Antibody variants against a Streptomyces DUF3060 protein

The binder covers a patch of strands and loops on the DUF3060 domain-containing protein of Streptomyces tanashiensis, where exposed leucines, valines and phenylalanines lie among arginines and acidic residues. It is an antibody Fv, and its residues are marked heavy or light and numbered sequentially along each chain. All structures and effects on binding described here are computed, not measured.

Target sequence: MAVDASRLTHTCAAADSVKVTAESAKVTLLGACASVVVEGLNNRLWVTATKVLEFTLFSEDNVAFCRSFPDDVTVMGLRNLPIACRER

Starting design: VH: QVQLVESGGGVVRPGRSLRLSCAASGFTLSNSRMNWVRQAPGKGLEWVAYINYRGTRIYYRDSVKGRFTISRDDSKNTLYLQMNSLRTEDTAVYYCARLEPTKDEYGNKYYHIAVWGLGTTVTVSS VL: DIVMTQSPLSLSVTPGEPASISCRSSQSLLLYNVQNYLDWYLQKPGHSPQLLIYLVSNRASGVPDRFSGSGSGTEYTLKISRVEAEDVGVYYCMQTLKYPYTFGQGTKLEIK

The predicted pose of the binder on its target:
């Protein structure tokens, strides 16, 4: 795994499932995804829309910023933080 | 009943090695993130090392990096700390400790050190 | 490393009276204005440490409601509304924002 930060922008189609396994990446997801699954380390995600947002058991230190609420948010792993991903 | 029991402490001279064991019971180690924390005589707590579920993420405090190795044997439900090139400043009670999840009202899991072992004493002296 | 500084280092309290312990961090423990990564531990005499409060203000299982935590950023407080004999020991704050995790020096609480 590369140590330096990387940036990725991806535009989801409605059926797209995205799995983030990177380390220290900055990922921008445009459009509406079917699912976003975070399994990596120290990533930062900007998610426009998704039905499912999941931080897996193995994920650590990831932050996801949501622009709209996913239908389901599951946070497992260690120190993963969804921001603005659920109603208050 | 969840329990952690350390063993393998003792009195050794500087430069020697010890291997600490931490036997887990009442839960499956393979589902756990684990730490070692130590406490020098009359002093406060000091975090030493961390290992995740599969051992793919390991961290050490700088003063032990390169000398200590944290490892796990899930088939024996046991956590280890191999301590090489011991120094007098390594003298302490060593605790193994398990991170446990709690959920907030939204179902987010937050892990914190919640289950501590009984401790095993390591003394490094001339 | 994030340095954690506790105050006072020693406290002597009459049973039934309140106690307050401060913890200050050398860096903000508040991640993205959302979550403060600060826990409190109690080590009773002759025992292993035990979790008291996690994420600033949440009581661990079995911890009486006379214990409360507050704070944000770089300053945190543990309060005991009515100290009991069983509360004696050394109290530690710990940051879990980033490695290495670090503890405060400890605050020894005694009964007068």
């Amino acid at each position: 795994m590369a140590v330096d930060a990387s940036r990725l922008t991806h535009t989801c189609a409605a059926a797209d499932s995205v799995k983030v396994t990177a380390e220290s990446a900055k990922v921008t997801l445009l459009g509406a995804c079917a699912s976003v699954v975070v399994e990596g380390l120290n990533n930062r995600l900007w998610v426009t829309a998704t039905k499912v947002l999941e931080f897996t058991l193995f994920s650590e230190d990831n932050v996801a910023f949501c622009r709209s609420f996913p239908d389901d948010v599951t946070v497992m792993g260690l120190r993963n933080l969804p921001i603005a991903c659920r109603e208050r | 009943q969840v329990q952690l029991v350390e063993s393998g402490g003792g009195v050794v001279r500087p430069g020697r090695s010890l291997r600490l064991s931490c036997a887990a019971s009442g839960f499956t180690l393979s589902n756990s993130r684990m730490n070692w924390v130590r406490q020098a005589p009359g002093k406060g707590l000091e975090w030493v090392a961390y290992i995740n579920y599969r051992g793919t993420r390991i961290y050490y405090r700088d003063s032990v990096k390169g000398r200590f190795t944290i490892s796990r044997d899930d088939s024996k439900n046991t956590l280890y700390l191999q301590m090489n090139s011991l120094r007098t400043e390594d003298t302490a009670v060593y605790y193994c400790a398990r991170l446990e999840p709690t959920k907030d009202e939204y179902g987010n899991k937050y892990y914190h050190i919640a289950v501590w072992g009984l401790g095993t004493t390591v003394t490094v002296s001339s | 490393d994030i340095v954690m500084t506790q105050s006072p280092l020693s406290l002597s309290v009459t049973p039934g009276e309140p106690a307050s312990i401060s913890c200050r961090s050398s860096q903000s423990l508040l991640l993205y204005n959302v979550q403060n990564y600060l826990d409190w531990y109690l080590q009773k005499p002759g025992h292993s440490p035990q979790l008291l409060i996690y994420l600033v203000s949440n009581r661990a299982s079995g911890v009486p409601d006379r214990f409360s935590g507050s704070g944000s950023g770089t300053e945190y407080t543990l309060k005991i509304s009515r100290v009991e004999a069983e509360d004696v020991g050394v109290y530690y704050c710990m940051q879990t924002l980033k490695y290495p995790y670090t503890f405060g020096q400890g605050t020894k609480l005694e009964i007068k």

1. What happens with light Y to N at position 32 and light Y to W at position 37, both in CDR-L1? The design is predicted to bind far worse than the start. Light Y32 hydrogen-bonds to target R44 and lies against V63, F65 and I83, while light Y37 rests on target R79. The variant cannot be placed reliably, so its contacts are unknown. Losing one ring or enlarging the other could be responsible, and neither change is kept.

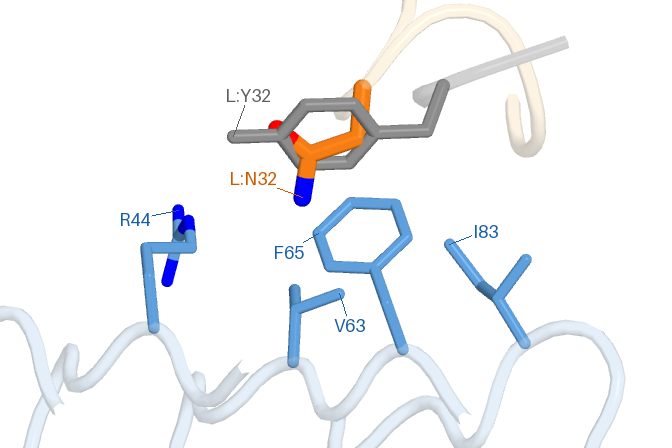
Light Y to N at position 32, with the old side chain gray, the new one orange, and target R44, V63, F65 and I83 blue. These views use one predicted model apiece and draw its polar contacts as dashes; the description keeps to bonds found in a majority of the models.

2. How does heavy L to R at position 99, in CDR-H3, fare? It is predicted to destabilize the complex greatly and is dropped. The leucine touches target L78, whereas the arginine variant yields no dependable binding geometry. A long, charged side chain probably suits this nonpolar contact poorly.

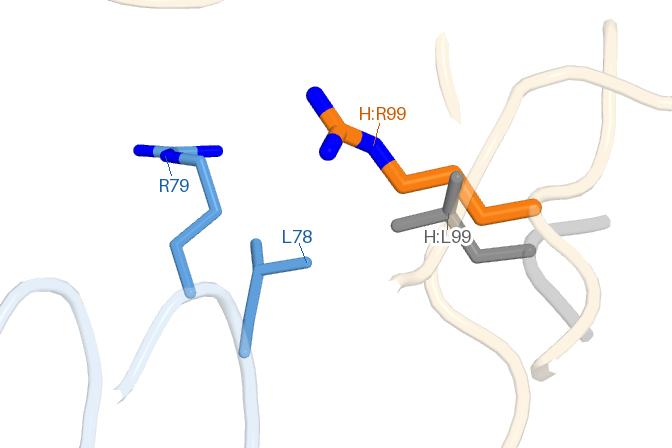
Heavy L to R at position 99, with target L78 and R79.

3. What does heavy N to Q at position 108, also in CDR-H3, do? The change is predicted to be neutral, so the start stands. The longer amide still touches target V75 and hydrogen-bonds to R86, but trades contact with P82 for a hydrogen bond to the target backbone at N80. Light-chain contacts with target R44 and L81 also thin out, so gains and losses may cancel.

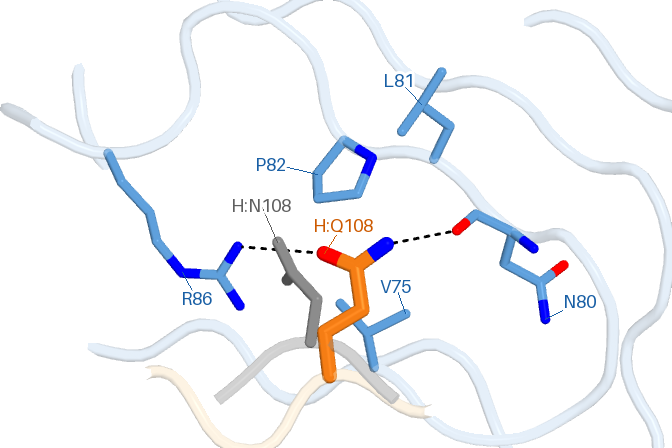
Heavy N to Q at position 108, with target V75, N80, P82 and R86.

4. Does light L to K at position 31, in CDR-L1, alter the interaction? Predicted binding stays about the same, and leucine remains. Lysine preserves the contact with target L81 and adds a salt bridge to D61, while light V34 loses touch with target L81. The bridge may only repay the cost of drawing the charges out of water.

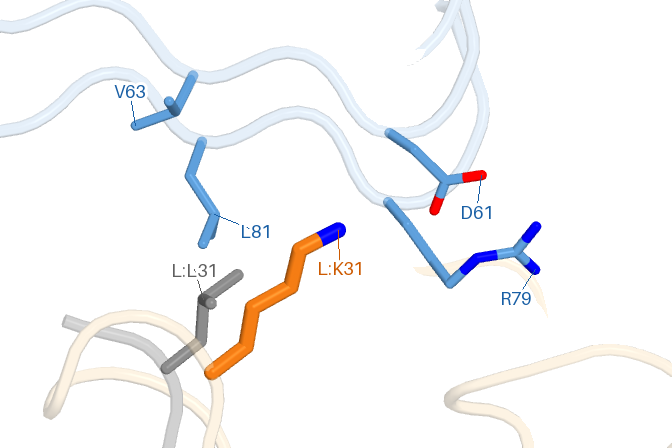
Light L to K at position 31, with target D61, V63, R79 and L81.

5. What comes of heavy R to K at position 54, in CDR-H2, with heavy Y to S at position 106, in CDR-H3? The modelled interaction is about as strong as before, and the pair is not adopted. Lysine gives up the arginine's contact with target F58. Serine still touches target R86, though the backbone hydrogen bond disappears. The lost contacts seem dispensable in this setting.

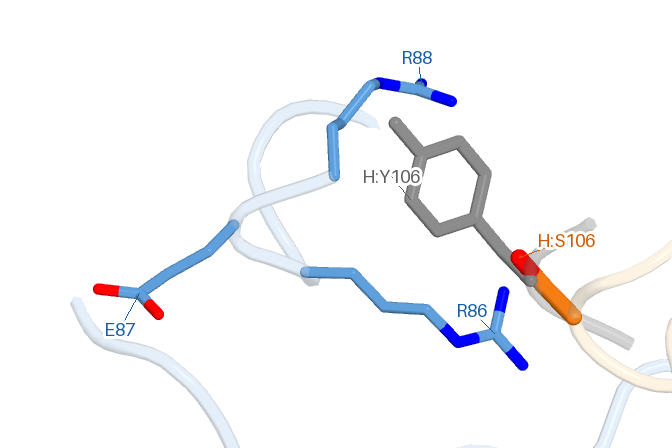
Heavy Y to S at position 106, with target R86, E87 and R88.

6. What about heavy R to I at position 33, in CDR-H1, with heavy N to D at position 108? Together they are predicted to be neutral, and neither is carried forward. Isoleucine touches only target L78, losing the salt bridge to E60, the hydrogen bond to the L57 backbone and contact with G77. Aspartate forms a salt bridge with target R86, and heavy R57 gains a hydrogen bond to the backbone of target F58. These gains may mask a loss.

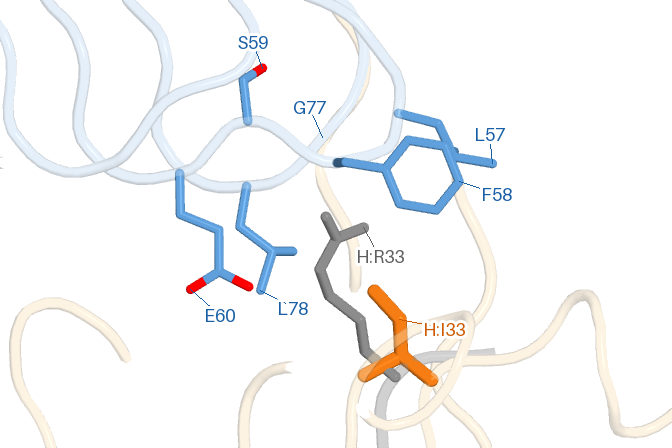
Heavy R to I at position 33, with target L57, E60, G77 and L78.

7. How does the complex respond to heavy Y to I at position 53, in CDR-H2? This design is predicted to bind better and becomes the best design so far. Both side chains lie against target L57 and F58, but compact, nonpolar isoleucine may fit them more comfortably. Neighbouring heavy R54 also gains a salt bridge to target E39, while heavy Y50 loses some contact with target E60.

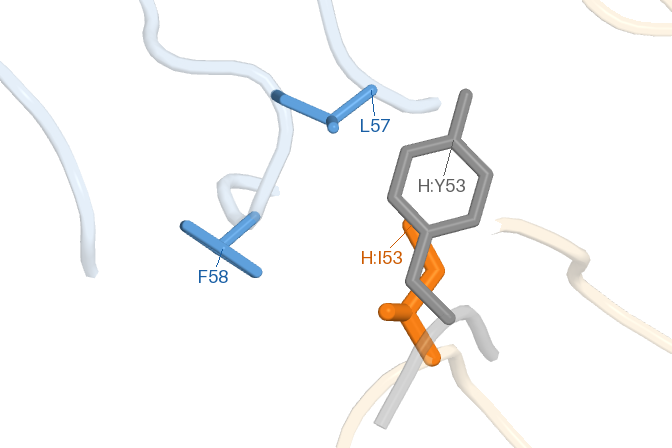
Heavy Y to I at position 53, with target L57 and F58.

8. With heavy I53 in place, what does light L to V at position 31 do? The predicted stability of the complex is essentially unchanged, so leucine stays. Valine still reaches target L81, although light Y32 loses contact with target I83. As with lysine, an aliphatic stretch beside target L81 appears sufficient.

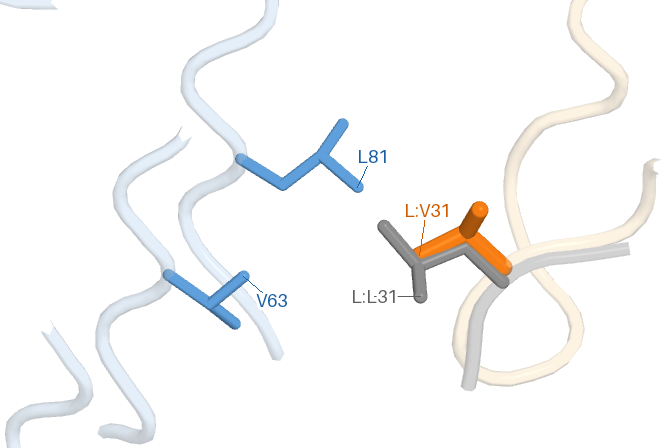
Light L to V at position 31, with target V63 and L81.

9. What follows from heavy R to L at position 54 with light L to W at position 31? The modelled interaction gets weaker, and both changes are dropped. Heavy L54 still touches target F58 but cannot form the salt bridge to E39. Light W31 spreads beyond target L81 onto D61, V63 and R79. The cost could come from the missing charge pair, a bulky ring beside charged residues, or both.

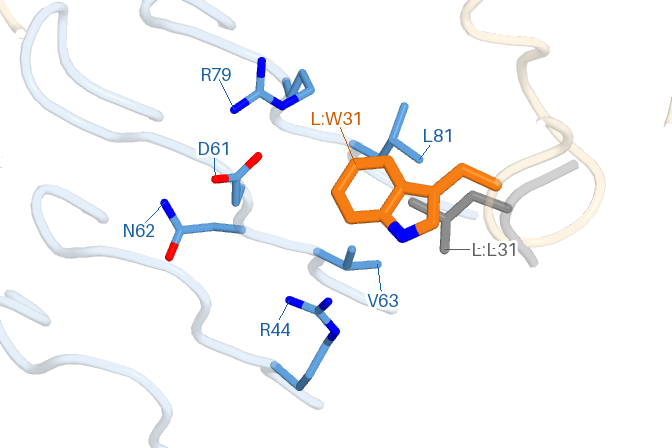
Light L to W at position 31, with target D61, V63, R79 and L81.

10. How does heavy K to Y at position 109, in CDR-H3, fare? It is predicted to stabilize the complex and joins heavy I53 in the best design so far. Tyrosine keeps the lysine's contact with target M76, and its backbone now hydrogen-bonds to that of target V75. The ring may settle better against methionine, outweighing a lost contact between light V34 and target L81.

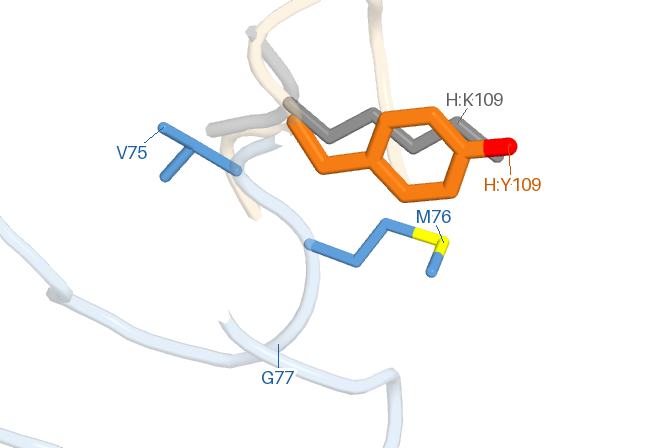
Heavy K to Y at position 109, with target V75, M76 and G77.

11. What is the effect of light Y to R at position 32? The change is predicted to be deleterious, and tyrosine is retained. A hydrogen bond to target R44 gives way to a close approach of positive charges. The arginine touches target V63 and L81 but leaves F65 and I83, and heavy L99 loses target L78. Repulsion and poorer nonpolar cover probably outweigh the gains, which include a hydrogen bond from the light T96 backbone to target R79.

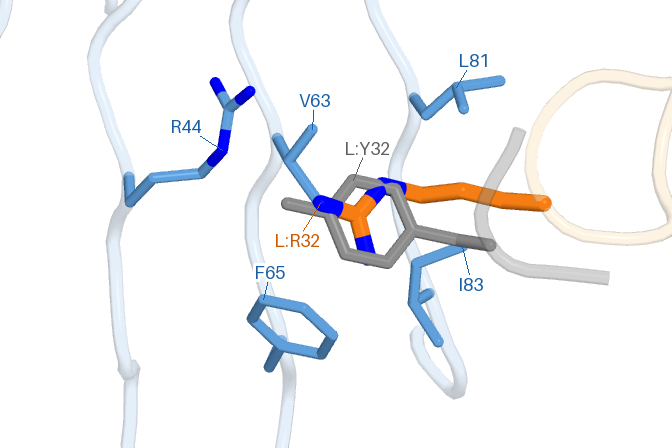
Light Y to R at position 32, with target R44, V63, F65, L81 and I83.

12. What happens when heavy N to Y at position 108 accompanies light T to P at position 96, in CDR-L3? The modelled interaction gets stronger, and both changes enter the best design so far. Heavy Y108 keeps the contact with target V75 and the hydrogen bond to R86, and its ring also lies against V73, P82 and R86. Light P96 makes a backbone hydrogen bond to target R79, which threonine only grazes. Light Y32 and V34 also gain contact with target L81. Either change, or both, could supply the benefit.

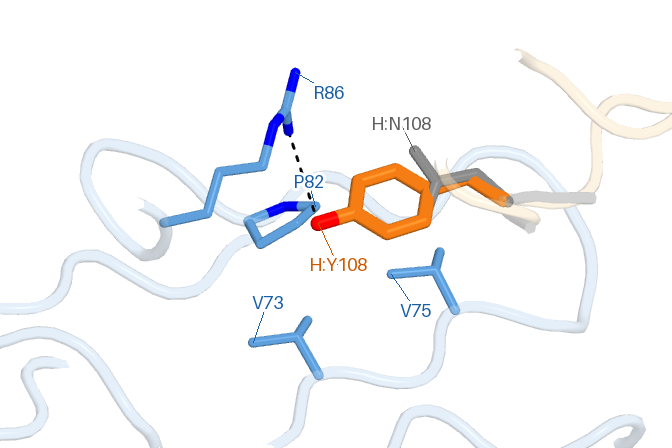
Heavy N to Y at position 108, with target V73, V75, P82 and R86.

13. What does heavy Y to E at position 108 then do? The design is predicted to bind worse, so tyrosine stays. Glutamate forms a salt bridge with target R86 and still touches V75, but leaves V73 and P82. Heavy Y106 also loses contact with target R86. Covering this largely nonpolar patch appears to matter more than pairing with its charge.

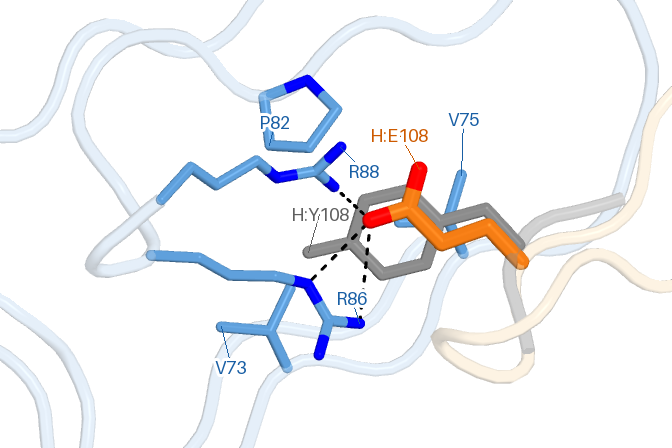
Heavy Y to E at position 108, with target V73, V75, P82 and R86.

14. How do heavy I to Y at position 53 and heavy Y to S at position 106 fare together? They are predicted to be strongly deleterious and are not kept. Heavy Y53 still meets target L57 and F58, while heavy S106 replaces the ring's contact with target R86 with a backbone hydrogen bond. Undoing the gain of design 7 probably contributes. Serine is tolerated in design 5 but might cost more here, and the contacts do not explain so large a drop.

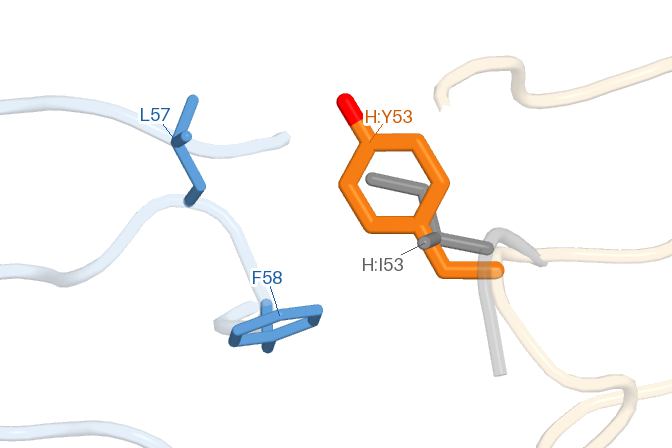
Heavy I to Y at position 53, with target L57 and F58.

15. What comes of heavy Y to M at position 109? The change is predicted to destabilize the complex and is set aside. Methionine keeps both the backbone hydrogen bond with target V75 and the contact with M76, so the contacts offer no clear reason. Since tyrosine also outperforms lysine, a rigid ring may suit this site better than a flexible chain.

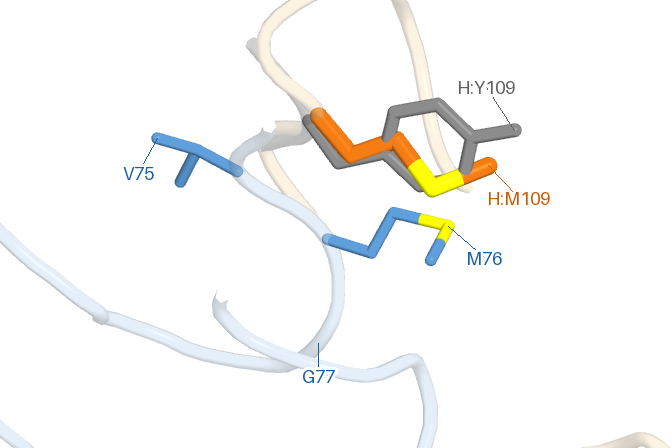
Heavy Y to M at position 109, with target V75, M76 and G77.

Design 12 is the best overall and is predicted to bind far better than the start, with a confidently modelled interface. It differs from the start at heavy I53, Y108 and Y109 and light P96.

Final design: VH: QVQLVESGGGVVRPGRSLRLSCAASGFTLSNSRMNWVRQAPGKGLEWVAYINIRGTRIYYRDSVKGRFTISRDDSKNTLYLQMNSLRTEDTAVYYCARLEPTKDEYGYYYYHIAVWGLGTTVTVSS VL: DIVMTQSPLSLSVTPGEPASISCRSSQSLLLYNVQNYLDWYLQKPGHSPQLLIYLVSNRASGVPDRFSGSGSGTEYTLKISRVEAEDVGVYYCMQPLKYPYTFGQGTKLEIK

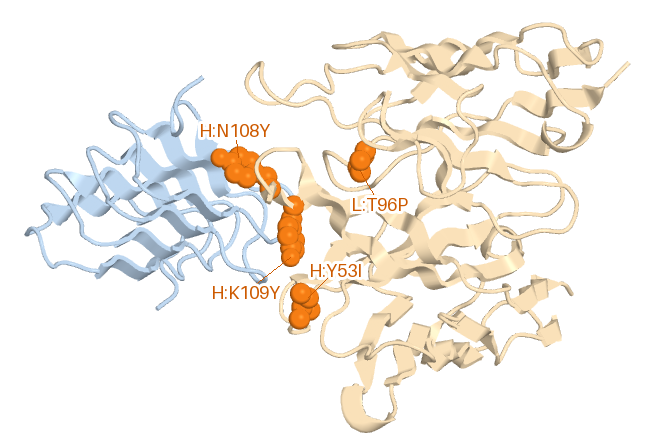
The whole final complex, with the target pale blue, the binder pale orange and the side chains that differ from the start as orange spheres.

The predictions favor a binder that covers this target's nonpolar patches with well-fitted side chains. That means compact isoleucine at heavy 53 against target L57 and F58, leucine at heavy 99 against target L78, and tyrosines at heavy 108 and 109 along target V73, V75, M76 and P82. Tyrosine also suits light 32, where it covers target V63, F65 and I83 while hydrogen-bonding to R44.

In the best model, light Y37, P96, Y99 and Y101 surround target R79, heavy R54 pairs with target E39, and heavy R33, Y50 and R57 engage target E60, though none of these is tested alone. Light 31 accepts leucine, valine or lysine. The predictions argue against arginine at heavy 99 or light 32, tyrosine at heavy 53, and trading the rings at heavy 108 or 109 for flexible side chains, even when the trade brings a salt bridge.